Engineer: A phenylalanine sits on a helix of our target, a putative transaldolase from Parachlamydiaceae, with a serine beside it and a methionine one turn away. The binder is a nanobody.

The target sequence is MDIWLDTTNVKTIQKAVRVGILSGVTTNPSLLAHNKKDVEKTLEDLLHHQEGPVTVQVVADDTHEMLQQGQMLYSFSNRIIVKVPITKNGLEAIHLLVRQGIPTMATVVFHPRQALMAALAGANYVAPYISRIEKMGKDPWEMLNSMTTIFQHYRLQTKILGASLSSIEQVVKCAEIGIYGVTLKDEIFEKMIEDNPATLEGVHQFSEDWKKASSSLFSS

The starting nanobody is EVQLVESGGGLVQPGGSLRLSCVGSGRNVNEMTFGWYRQAPGQEPEFLARIGKSGRTRYADSVKGRFTISRDLAKSTVYLQMDYLKPEDTAVYYCNAFSLASLKPAWGQGTQVTVSS

Predicted starting complex, target first:
Amino acid sequence: MDIWLDTTNVKTIQKAVRVGILSGVTTNPSLLAHNKKDVEKTLEDLLHHQEGPVTVQVVADDTHEMLQQGQMLYSFSNRIIVKVPITKNGLEAIHLLVRQGIPTMATVVFHPRQALMAALAGANYVAPYISRIEKMGKDPWEMLNSMTTIFQHYRLQTKILGASLSSIEQVVKCAEIGIYGVTLKDEIFEKMIEDNPATLEGVHQFSEDWKKASSSLFSS
Amino acid sequence: EVQLVESGGGLVQPGGSLRLSCVGSGRNVNEMTFGWYRQAPGQEPEFLARIGKSGRTRYADSVKGRFTISRDLAKSTVYLQMDYLKPEDTAVYYCNAFSLASLKPAWGQGTQVTVSS
Repeated sequence: MDIWLDTTNVKTIQKAVRVGILSGVTTNPSLLAHNKKDVEKTLEDLLHHQEGPVTVQVVADDTHEMLQQGQMLYSFSNRIIVKVPITKNGLEAIHLLVRQGIPTMATVVFHPRQALMAALAGANYVAPYISRIEKMGKDPWEMLNSMTTIFQHYRLQTKILGASLSSIEQVVKCAEIGIYGVTLKDEIFEKMIEDNPATLEGVHQFSEDWKKASSSLFSS
Repeated sequence: EVQLVESGGGLVQPGGSLRLSCVGSGRNVNEMTFGWYRQAPGQEPEFLARIGKSGRTRYADSVKGRFTISRDLAKSTVYLQMDYLKPEDTAVYYCNAFSLASLKPAWGQGTQVTVSS
């Protein structure tokens, strides 16, 4: 499983890089709007502080404007993956971007049919919104299983990147299903790496046992 | 508002060279990223090259090694030098200027390049 971060926070990115588990960074218009004074510097920082791709979402609704925006975004760096909402026009824009060799991620995905059509159009990634699907009263795990089955059956190369995760249990469930990876907000990433009290207790006990053995060996 | 005027298009033989110019005017034009694109009839625009405010360049694989983008800040002008031209390079060539903050590019009117014997 690959771990991405859904953040513009360089400190969280640096922490994930130090533990050697970061595969890339996702953004969205809401995240970038917090630093709207210098979006270009934000993007440069995200590219500088890790070696994986960075996603940036088009904001236009029209196919040709989405294509134009995707081309402009990708012109900034070949590590950019263009995020496109999986609307009717977005599906067309994905196809056009793919024809020009520009990597894409279909986002705002709520149904296996959207993932299937994005994959057939040549998207490199699809981003299903796990907690938002659950809040709609639907089963996100049934959806992920369906997407995985379809992609395996037809040998589709599109990678499923789980998004909108609100607990470590959801992250573990994604891993059990076997999707390509997940993108984590800062809070969920921190919970994934936080110390378990039982682990700390075990480490303390081992340290005390070693100290007792050392005292016996060196007591005169 | 930023305004862009392309020039330098025309008819050229295969293997020939051509230099396009894009003259920008308006507030903060020298702080913007400029790109060159082309569009053949019935097709979507294709990205060719860009140059950022720092001078960093990037090229599409289809033109890398044949096309060179440059800028003259004193003249607020961006150039596209096109070498070893092929019939497939026939298109209307457009420059644009944009920033990630606005996401609304300014476009020029386009200049026709025709590569034919």

Analyst: Every structure and binding outcome here comes from computation, not experiment. Numbering runs sequentially along each chain, without an antibody scheme.

Engineer: The first mutant pairs R50K in CDR2 with F98L in CDR3. R50 lies against target S75 and F76 and hydrogen-bonds to their backbones, while F98 touches target M72. Is it a stronger binder than the start?

Analyst: No, it is predicted to be weaker, so the start remains the running best. No reliable pose emerges. Lysine may not reproduce arginine's hydrogen bonds, or leucine may cover the methionine less well, but the two effects cannot be separated.

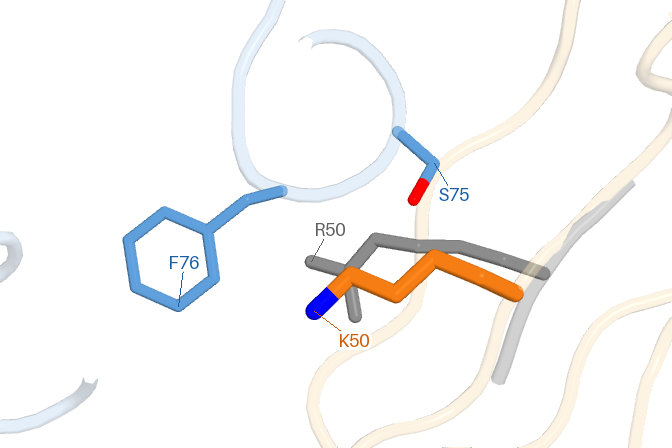
R50K beside target S75 and F76, with the old side chain gray, the new one orange and target residues blue. Each close-up shows one of several predicted models, with close polar atoms joined by dashes; the description keeps to bonds found in a majority of the models.

Engineer: G52 in CDR2 has no consistent contact with the target. What's the binding outcome of G52T?

Analyst: No meaningful shift is predicted, and glycine stays. Threonine finds no steady partner either, which probably explains it.

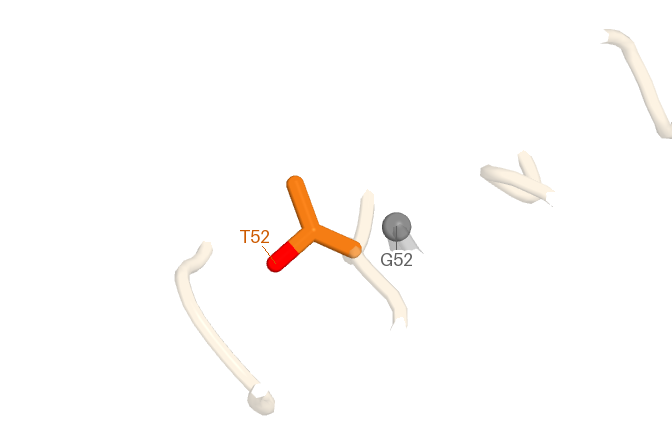
G52T, with no target residue near enough to be drawn.

Engineer: Back to F98, which rests on target M72. Any binding benefit from F98Y?

Analyst: Yes, a predicted benefit, and this becomes the running best. The ring stays on M72 and the added hydroxyl hydrogen-bonds to target S75, so the gain likely comes from adding a polar contact without sacrificing packing.

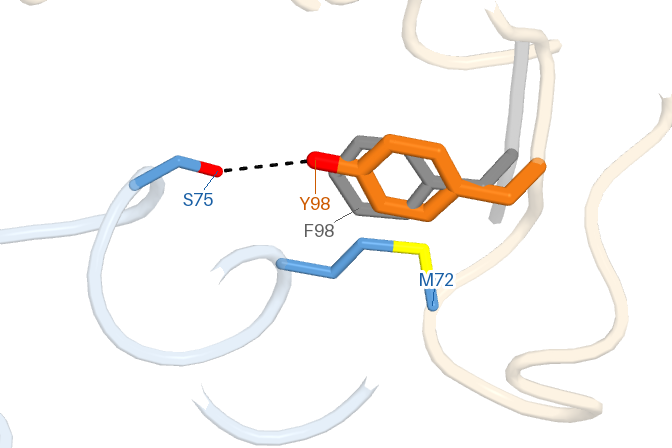
F98Y with target M72 and S75.

Engineer: L103 in CDR3 now sits against target Q69, M72 and L73. Is L103V predicted to strengthen or weaken binding?

Analyst: To weaken it greatly, so leucine stays. The mutant has no dependable placement. Valine is shorter and branches nearer the backbone, so it may fail to reach that helix.

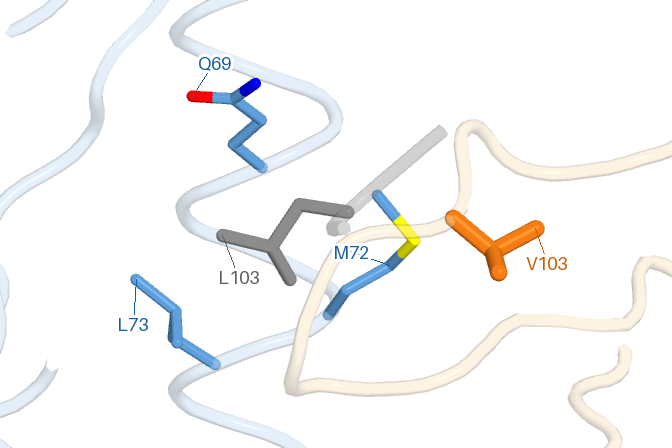
L103V laid onto the earlier pose, with target Q69, M72 and L73.

Engineer: Another mutant combines L103H, at that same leucine, with R58N. In CDR2, R58 touches target Y74, S75, S77 and N78 and hydrogen-bonds to the Y74 backbone. Is this a stronger binder than the running best?

Analyst: Yes, predicted stronger, and both mutations carry forward. N58 hydrogen-bonds to the backbone of target S75 and touches F76, while H103 meets target V59 and Q69.

The pose also shifts. Binder R50 gains a hydrogen bond to target S75, the binder's K53 backbone gains one to target E40, and binder S54 one to target E44. In the framework, Y37 and P45 lose their contacts with target Q71, and the binder's own E44 leaves target L96. Closer engagement of CDR2 may explain the gain, but neither mutation can be credited alone.

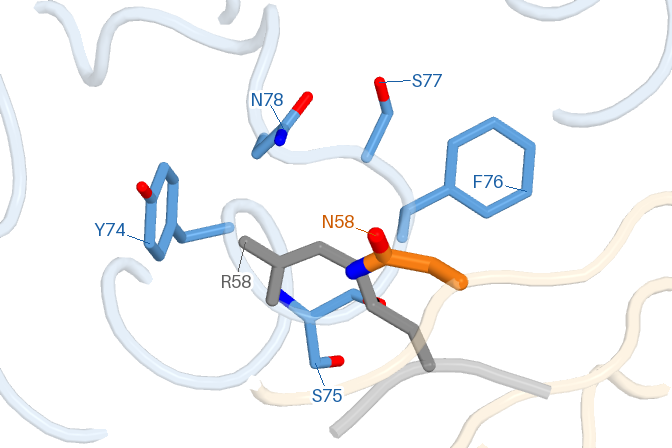
R58N with target Y74, S75, F76, S77 and N78.

Engineer: L100 in CDR3 nestles against target V39, E40 and F76. What's the binding outcome of L100V?

Analyst: A large predicted reduction, with no convincing pose, so L100 stays. Leucine spans two target helices here, and valine is probably too short to do so.

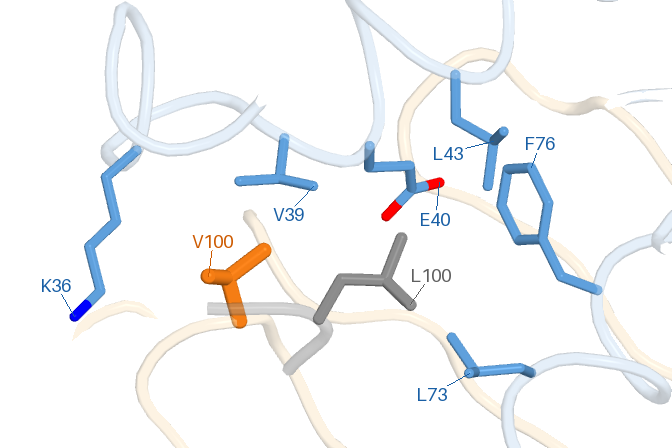
L100V laid onto the earlier pose, with target residues including V39, E40 and F76.

Engineer: In the shifted pose, binder G52 just grazes target E40. Any binding benefit from G52A?

Analyst: None. It's a severe predicted liability, and glycine stays. The complex cannot be placed reliably, so contacts don't explain why one methyl group costs so much.

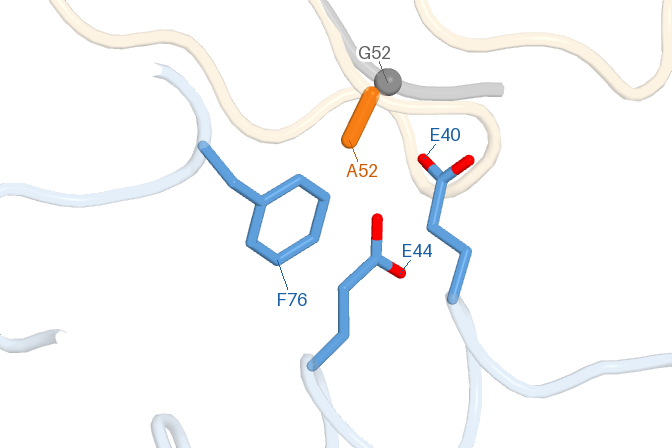
G52A laid onto the earlier pose, with target E40, E44 and F76.

Engineer: T33 in CDR1 lightly brushes target E40 and F76. Is T33K predicted to strengthen or weaken binding?

Analyst: To weaken it sharply, so it is dropped. No trustworthy pose results. Lysine might seem a good partner for the glutamate, but its long chain may not fit beside the phenylalanine.

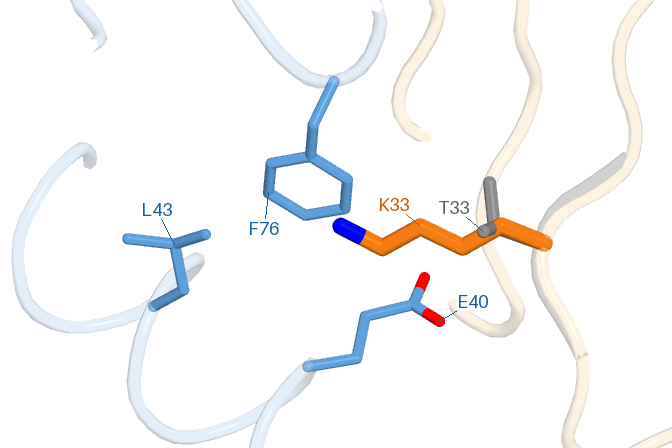
T33K laid onto the earlier pose, with target E40, L43 and F76.

Engineer: T33S replaces that same lightly touching threonine. Is this mutant a stronger binder than the running best?

Analyst: Yes, predicted far stronger, and it takes over as the running best. S33 settles against target F76, while binder R56 ends up near target R79, a like charge. Removing threonine's methyl plausibly allows a closer fit to the ring.

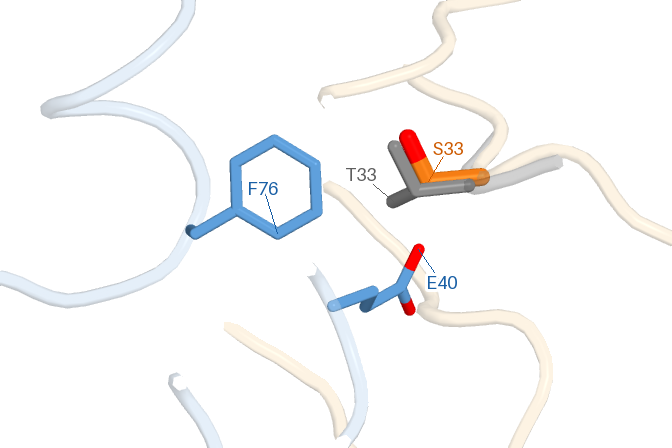
T33S with target E40 and F76.

Engineer: Binder L100 still contacts target V39, E40 and F76. What's the binding outcome of L100R?

Analyst: A steep predicted reduction, and leucine is retained. There is no credible pose to inspect. Despite the nearby glutamate, arginine probably puts charge and excess length where V39 and F76 favor a fitted hydrocarbon.

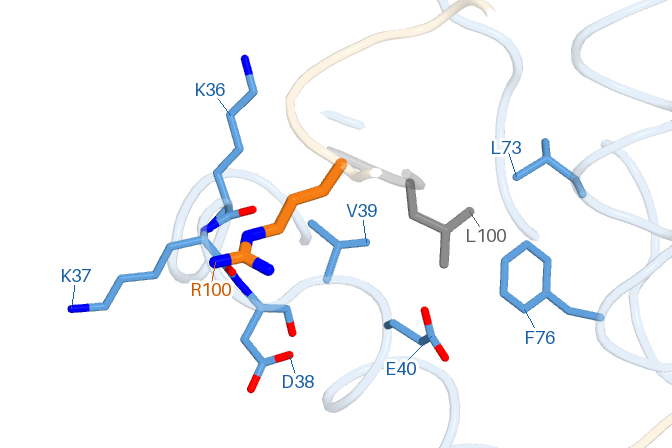
L100R laid onto the earlier pose, with target residues including D38, V39, E40 and F76.

Engineer: K53 in CDR2 forms a salt bridge with target D38, and its backbone bonds to target E40. Any binding benefit from K53R?

Analyst: No benefit and no harm are predicted, so lysine stays. Arginine keeps both interactions and adds packing against E40. Either positive side chain seems to serve this acidic patch.

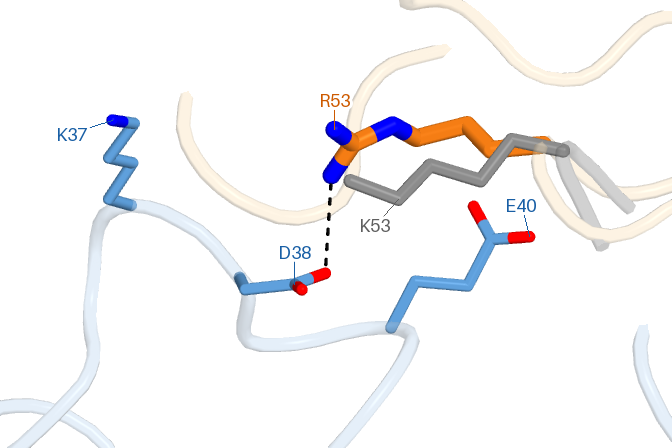
K53R with target K37, D38 and E40.

Engineer: N96 in CDR3 touches target M72. Is N96Y predicted to strengthen or weaken binding?

Analyst: To weaken it, so asparagine stays. Tyrosine keeps M72 and hydrogen-bonds to target S75, while framework Y37 and E44 gain contacts with target Q71 and R99, respectively. However, binder S33 leaves target F76, and the hydrogen bonds from R50 to target S75 and from the K53 backbone to target E40 disappear. The larger ring may favor framework contacts at the expense of more valuable loop contacts.

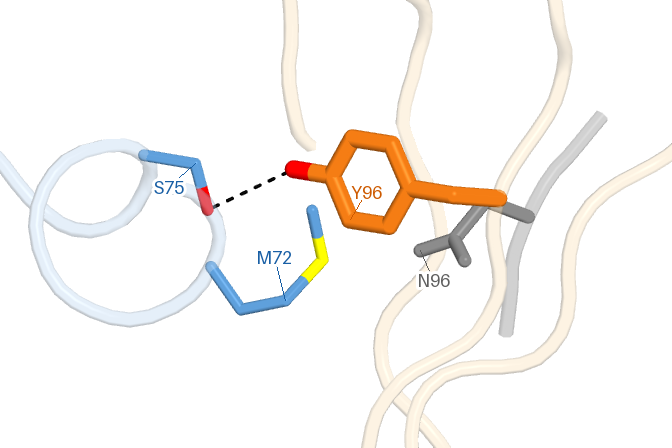
N96Y with target M72 and S75.

Engineer: With binder G52 now grazing target E40, what's the binding outcome of G52T in this setting?

Analyst: No meaningful predicted shift, and glycine remains. Threonine touches target E40 and F76 and hydrogen-bonds to target E44. Binder N58 loses target S77, and binder R56 is no longer close to target R79. These changes may cancel. Since threonine is tolerated, size alone cannot explain the alanine result.

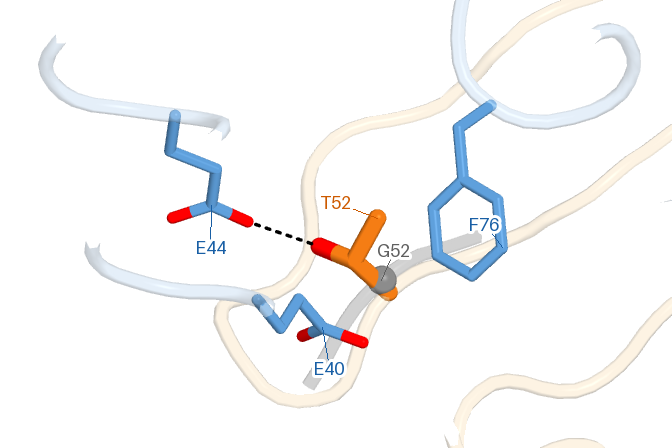
G52T with target E40, E44 and F76.

Engineer: R56 in CDR2 leans on target L47, near the positive target R79. Any binding benefit from R56L?

Analyst: Neither benefit nor harm is expected, so arginine stays. Leucine lies against target E44 instead. Relief from repulsion may offset the lost L47 contact, or both may matter little.

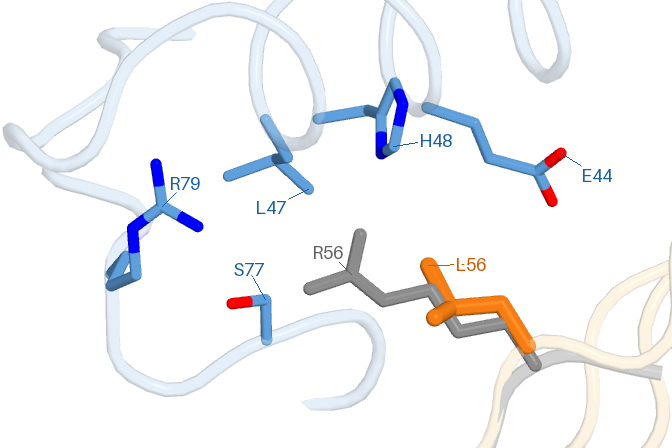
R56L with target residues including E44, L47 and R79.

Engineer: A101 in CDR3 makes only glancing contact with target K36. Is A101Y predicted to strengthen or weaken binding?

Analyst: To weaken it greatly, so alanine stays. No clear pose emerges, though a bulky ring could crowd the target and displace the neighboring binder L100.

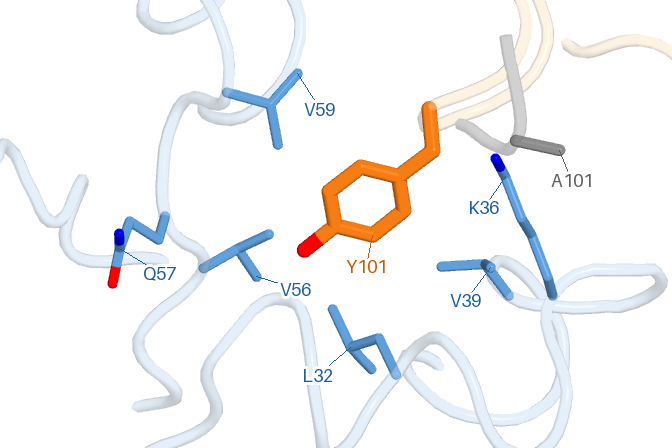
A101Y laid onto the earlier pose, with target residues including L32, K36, V39 and V59.

Engineer: Which design is best overall?

Analyst: The one carrying T33S, R58N, F98Y and L103H. It is predicted to bind far better than the start, with a confidently modelled interface.

Its sequence is EVQLVESGGGLVQPGGSLRLSCVGSGRNVNEMSFGWYRQAPGQEPEFLARIGKSGRTNYADSVKGRFTISRDLAKSTVYLQMDYLKPEDTAVYYCNAYSLASHKPAWGQGTQVTVSS

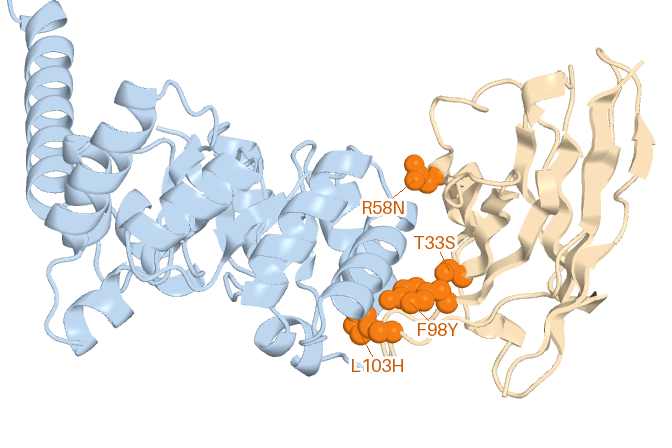
The final complex, with the target pale blue, the binder pale orange and side chains that differ from the start as orange spheres.

Engineer: What does this target want from a binder?

Analyst: The predictions favor close packing around target F76 and M72. On the binder, that means a small serine at 33, tyrosine at 98 touching both, and leucine at 100 bridging to target V39. Binder Y37, N96 and W107 also cover the methionine.

Around that core, they favor polar partners: binder R50 and N58 for target S75, binder S54 for target E44, and a positive side chain at 53 for target D38. Asparagine at 58 and histidine at 103 are supported only as a pair, while position 56 accepts arginine or leucine.

They disfavor lysine at 33, alanine at 52, tyrosine at 96 or 101, valine at 100 or 103, arginine at 100, and R50K combined with F98L. An added contact seems worth little when it disturbs those already holding the loops in place.